Interviewer: The target is the spider toxin CSTX-20: MNRIILAAFVICAYLAVCEAKKCSSQSDCADDECCIQVTRFLSPTCRKLKQKDDFCLSEETKNEDKYLFACPCAPGLKCKPEKTTDDNGIVTFLNTRCVEE

The starting nanobody, numbered sequentially along its chain, is: QVQLVESGGGLVQPGGSLRLSCAASGFTFEDYSMGWYRQAPGKQRELVARFVDDDNTLYADSVKGRFTISGDNAKNTVYLQMNSLKPEDTAVYYCNALDLILLLRGIERHYWGQGTQVTVSS

Predicted starting complex, target first:
Amino acid sequence: MNRIILAAFVICAYLAVCEAKKCSSQSDCADDECCIQVTRFLSPTCRKLKQKDDFCLSEETKNEDKYLFACPCAPGLKCKPEKTTDDNGIVTFLNTRCVEE
Amino acid sequence: QVQLVESGGGLVQPGGSLRLSCAASGFTFEDYSMGWYRQAPGKQRELVARFVDDDNTLYADSVKGRFTISGDNAKNTVYLQMNSLKPEDTAVYYCNALDLILLLRGIERHYWGQGTQVTVSS
Repeated sequence: MNRIILAAFVICAYLAVCEAKKCSSQSDCADDECCIQVTRFLSPTCRKLKQKDDFCLSEETKNEDKYLFACPCAPGLKCKPEKTTDDNGIVTFLNTRCVEE
Repeated sequence: QVQLVESGGGLVQPGGSLRLSCAASGFTFEDYSMGWYRQAPGKQRELVARFVDDDNTLYADSVKGRFTISGDNAKNTVYLQMNSLKPEDTAVYYCNALDLILLLRGIERHYWGQGTQVTVSS
């Protein structure tokens, strides 16, 4: 594998993470982005909407300002788990992906 | 085993207040994100508030400024203070715990309480 290509890929990935736009509400982000709080330790940033086959949350957590943990699926997609189990109120969604509506 | 027990629901007049409690057992409180959801008859369950920490809470737009979520780590308890209650707030309120450790591994696991009824009527 070409070392120059690998090094460029690593540098671009690092810079993309460092350059994420901070946000306080959805209106601070582009139409194809969401304002998301990924973890409690990071400020909310704009990130791209989930695409087909991307991981998504079945129980969305959002208001008009931001989403928690994961962006929603892009328009035309819905979040669907491959398997759902419910054991006395313990609900697990497995392999939850954005799929075409 | 993880258990969530809600309390504090009841009948209240418009403009009144209630405080819901959710006692959690069987897990390390900081490994979960606690939240409150509600479901009115004939409607889908909706997020009311989610607690991540004192600086990172999320409220549904319909309850902002009236409801406050808070946690007491020493008691493994999350609270929902509901002020200026409206008839539209009538619903069964559910405590929810989302496992943050499993979420990092791409597994979405929720623990749900049995619910507590809140009725706001004149």

Where does it sit?

Designer: Its CDR3 pairs backbone to backbone with the target strand around V91 and F93, and covers target F55 and F69. CDR2 and nearby framework meet the target's polar loop from E59 to K66. All structures and outcomes here are computed, not measured.

Interviewer: The first trial changes the binder with L98F and Y111F. What happens?

Designer: Predicted binding is improved, and this becomes the parent, the best design so far. In CDR3, F98 keeps leucine's contact with target F69 and adds target L57, plausibly filling that hydrophobic patch better. Position 111 touches target I90 either way. Neither change is tested alone.

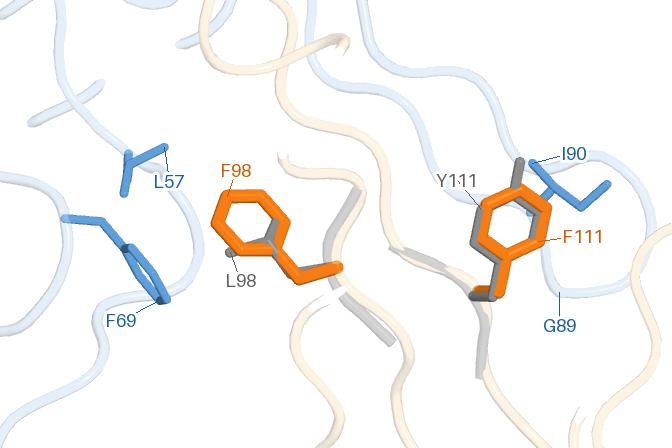
L98F and Y111F near target L57, F69 and I90, with old side chains gray, new ones orange and target residues blue. Here and below, any dashes link polar atoms that lie close in one sampled model; the text goes by what most predictions agree on, which may be fewer bonds.

Interviewer: And L100A with G106D, both in CDR3?

Designer: That is predicted to bind far more weakly than the parent. Alanine loses L100's contact with target F69, while D106 settles against target F55, which glycine only grazed. Two hydrogen bonds to the target's polar loop also disappear.

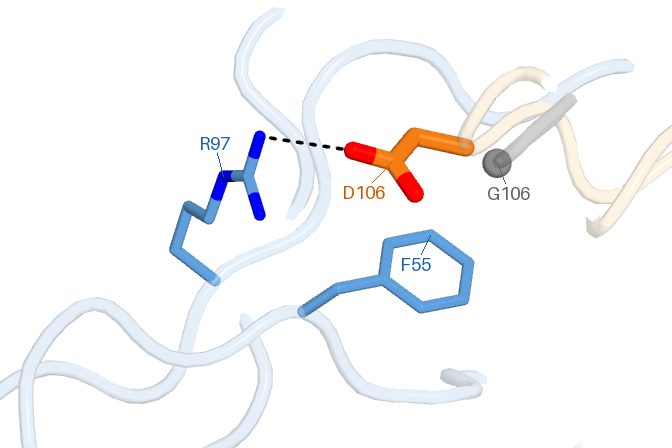
G106D beside target F55 and R97.

Interviewer: What about G106D with F111R?

Designer: The pair is expected to enhance affinity and is carried forward. D106 again rests on target F55, and R111 keeps the contact with target I90, presumably through its long carbon chain. Since aspartate is tolerated here, L100A looks the likelier cause of the previous loss.

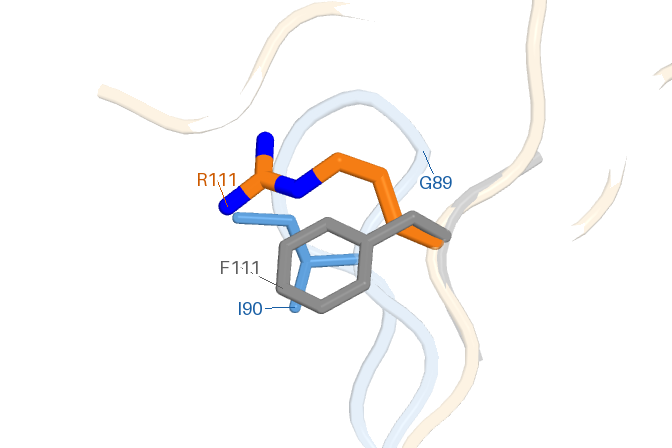
F111R beside target G89 and I90.

Interviewer: How do S33P, F98L and E108I fare?

Designer: They make a much poorer predicted binder. In CDR3, isoleucine adds hydrophobic contacts but cannot make E108's hydrogen bonds to the backbone of target S58 and E59. L98 gives up target L57. P33, in CDR1, still touches target F69, but binder R50 loses its packing. Any of these could contribute.

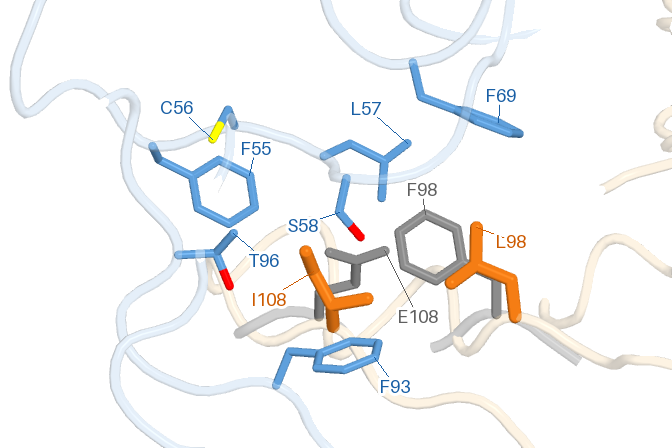
E108I and F98L among target F55, L57, S58, F69 and F93.

Interviewer: Suppose F98L comes with S33E and N56V?

Designer: Predicted binding is again sharply reduced. Valine in CDR2 forfeits N56's hydrogen bond to target Q37, E33 puts a charge against target F69, and L98 again misses target L57. Both losses share F98L, which suggests the ring matters without proving it.

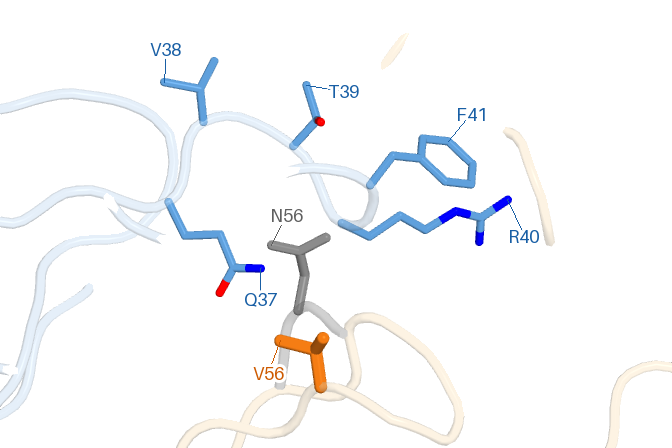
N56V near target Q37 and R40.

Interviewer: What do S33A, Y59I and L103F do?

Designer: This version is predicted to bind more tightly and becomes the parent. In CDR3, F103 adds target L57 to leucine's contacts with target F55 and F69, so a broad ring may suit this patch. A33 stays against target F69, and I59 in CDR2 keeps its backbone hydrogen bond to target N63. Binder T57 gains one to target K66. The three changes share the credit.

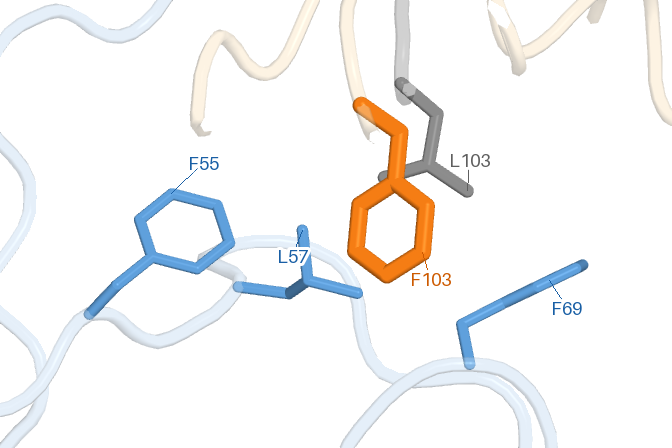
L103F against target F55, L57 and F69.

Interviewer: And L58T with E108Y?

Designer: That is a far poorer predicted binder, with no reliable pose. In the parent, CDR2's L58 lies across target T61, K62, N63, K66 and L68, while E108 hydrogen-bonds to target S58 and E59. Threonine is shorter and tyrosine bulkier and uncharged, so both anchors may be disturbed.

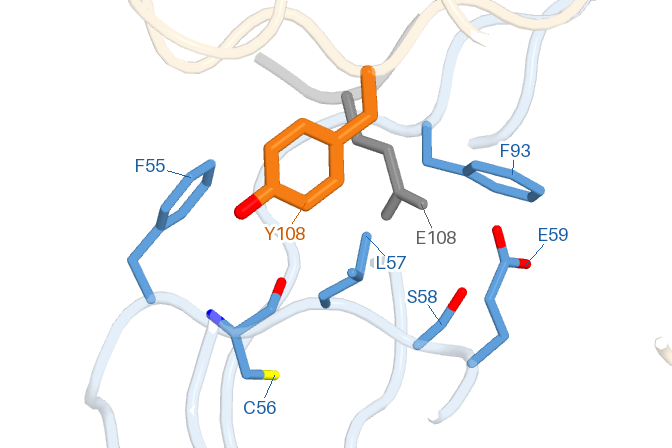
E108Y near target L57, S58, E59 and F93.

Interviewer: What comes of D31Y, R50G and I107G?

Designer: Predicted binding is greatly reduced, and the placement is too uncertain to read. Binder D31 and I107 had little or no target contact, but CDR2's R50 lay against target T61, L68 and F69. Removing that side chain is a plausible cause, though glycines could also loosen the binder.

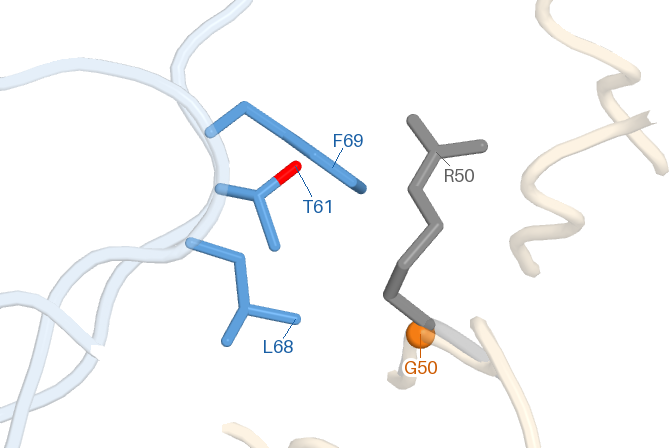
R50G laid onto the parent's pose, near target T61, L68 and F69.

Interviewer: How about D55F and L58A in CDR2?

Designer: They are expected to reduce affinity. Alanine only brushes the target loop that leucine covered, and binder T57 and I59 lose their backbone hydrogen bonds to it, though T57 finds another. F55 on the binder finds no lasting partner to compensate.

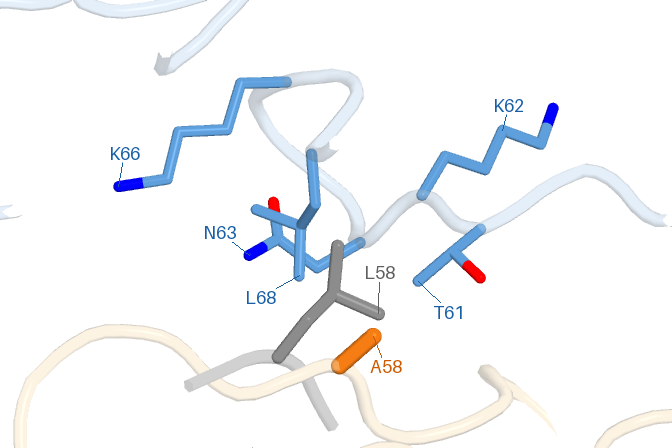
L58A facing target T61, K62, N63, K66 and L68.

Interviewer: And R109Q with R111W in CDR3?

Designer: The result is predicted to bind much more weakly. Both positions still touch target I90, and Q109 keeps the hydrogen bond to target T92. Binder T57 loses its bond to target K66, but the contacts hardly explain so large a drop. Removing two positive charges near an acidic target might matter.

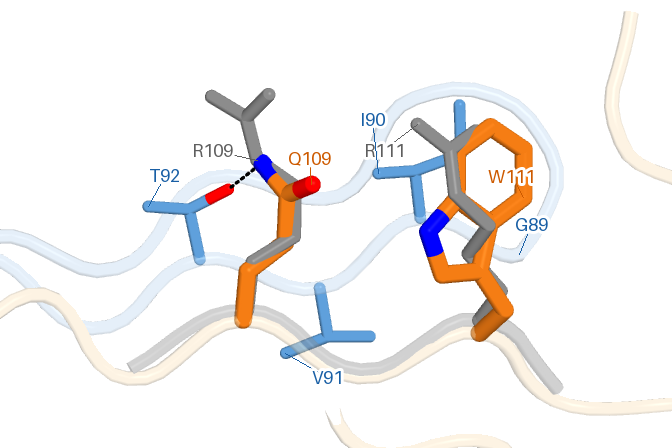
R109Q and R111W along target G89, I90, V91 and T92.

Interviewer: What follows from F103H and R111P?

Designer: Predicted binding falls steeply, and no dependable pose emerges. Histidine is more polar than the ring that covered target F55, L57 and F69. Proline may distort the binder strand beside target I90. Either could be responsible.

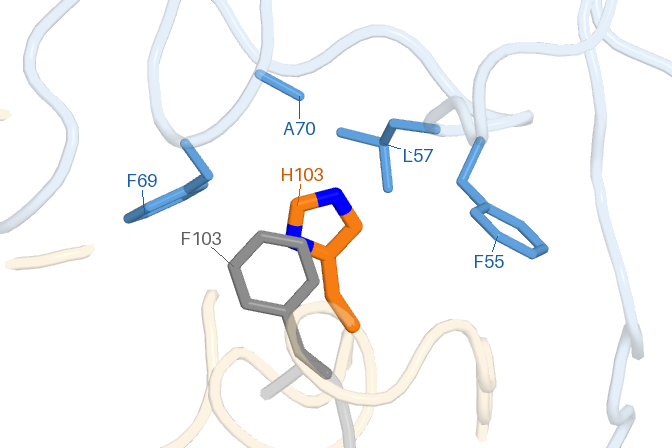
F103H near target F55, L57 and F69.

Interviewer: And F103I with E108A?

Designer: These are expected to reduce affinity greatly, and the binder shifts position. I103 keeps target F55 and L57 but loses F69. A108 loses glutamate's hydrogen bonds and the backbone pairing with target F93. New bonds to target R40 and E59 apparently do not compensate.

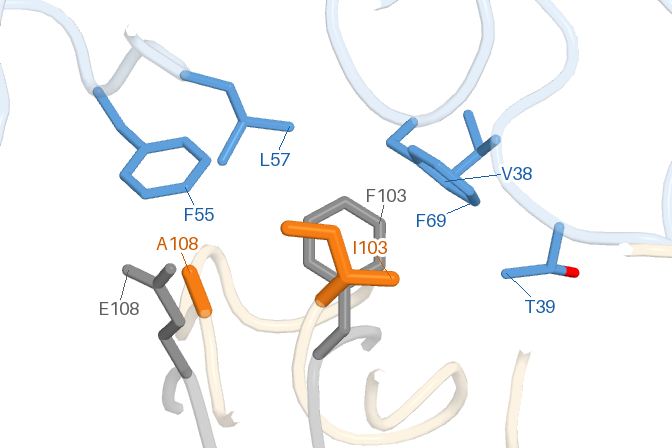
E108A and F103I near target F55, L57 and F69, with the parent laid onto the new pose.

Interviewer: What about R50V, D53E and D55E, all in CDR2?

Designer: Together they give a poorer predicted binder. V50 keeps target T61 and L68 but no longer reaches F69. E53 only skims target R40, where aspartate packed, and E55 remains peripheral. Keeping the acidic charges evidently does not ensure the same fit.

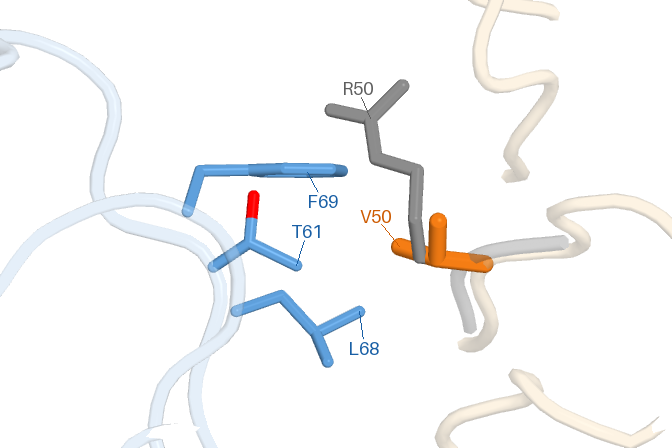
R50V beside target T61, L68 and F69.

Interviewer: How does L58N with L104I do?

Designer: Predicted binding is reduced by a wide margin. N58 hydrogen-bonds to the backbone of target K66, but of leucine's packing it retains only target L68. Position 104 in CDR3 has no steady contact either way, so suspicion falls on the lost coverage at 58.

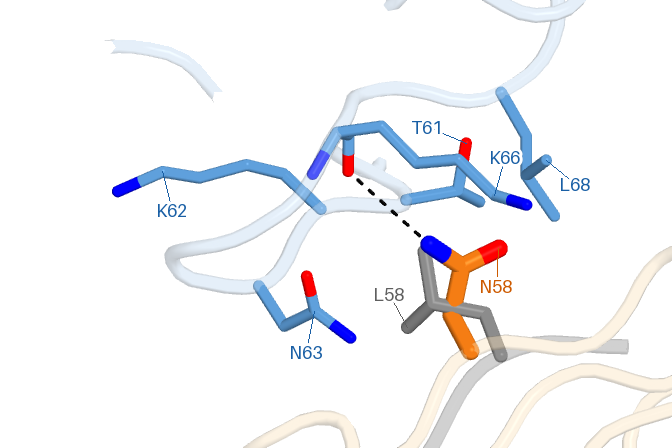
L58N beside target T61, K62, N63, K66 and L68.

Interviewer: And L58I with R109M?

Designer: That is predicted to bind more weakly. I58 touches the same target residues as leucine, although binder T57 loses its bond to target K66. M109 packs against target I90 and T92 but drops arginine's hydrogen bond to T92. Branching at 58 or lost polarity at 109 could explain it.

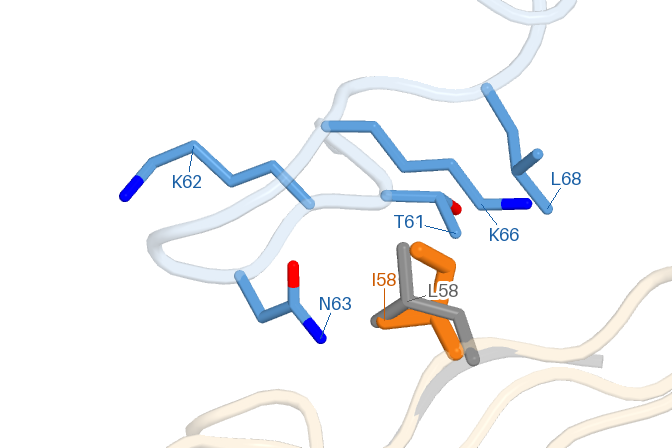
L58I against target T61, K62, N63, K66 and L68.

Interviewer: What happens with V52I and T57P in CDR2?

Designer: Predicted binding is essentially unchanged, so the parent stays. I52 trades target F69 for Q37, R40 and L68, while proline loses the backbone hydrogen bond to target K66. The effects may cancel, or both may be small.

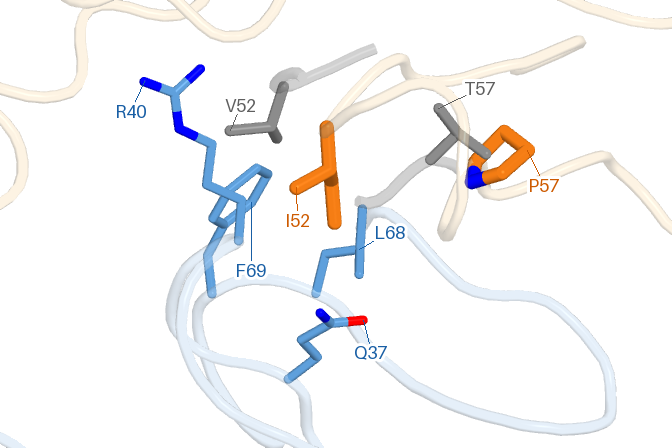
V52I and T57P, with target Q37, R40, L68 and F69.

Interviewer: Which design is best overall?

Designer: The one carrying S33A, Y59I, L98F, L103F, G106D and Y111R. It is predicted to bind far more tightly than the start, with a confidently modelled interface: QVQLVESGGGLVQPGGSLRLSCAASGFTFEDYAMGWYRQAPGKQRELVARFVDDDNTLIADSVKGRFTISGDNAKNTVYLQMNSLKPEDTAVYYCNAFDLILFLRDIERHRWGQGTQVTVSS

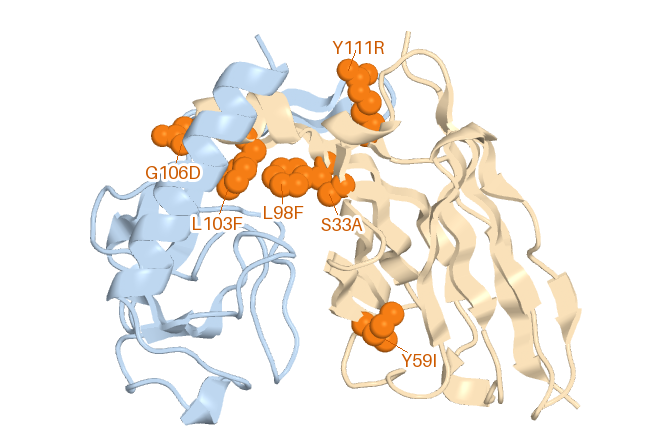
The final complex, with the target pale blue, the binder pale orange and side chains that differ from the start as orange spheres.

Interviewer: So what does this target want from a binder?

Designer: The predictions favor hydrophobic cover over target F55, L57 and F69, from binder F98, L100 and F103, with a small A33 alongside. They favor leucine at binder 58 across the polar loop, and long R50 reaching target F69. Binder E108 supplies hydrogen bonds to target S58 and E59, while the CDR3 backbone pairs with the target strand, flanked by R109 and R111. Framework R45 and K64 form salt bridges to target E59, E64 and D65.

They argue against shrinking 50, 58 or 100, making 58 or 103 polar, and replacing E108 or R109. Because changes came in groups, each preference remains an inference.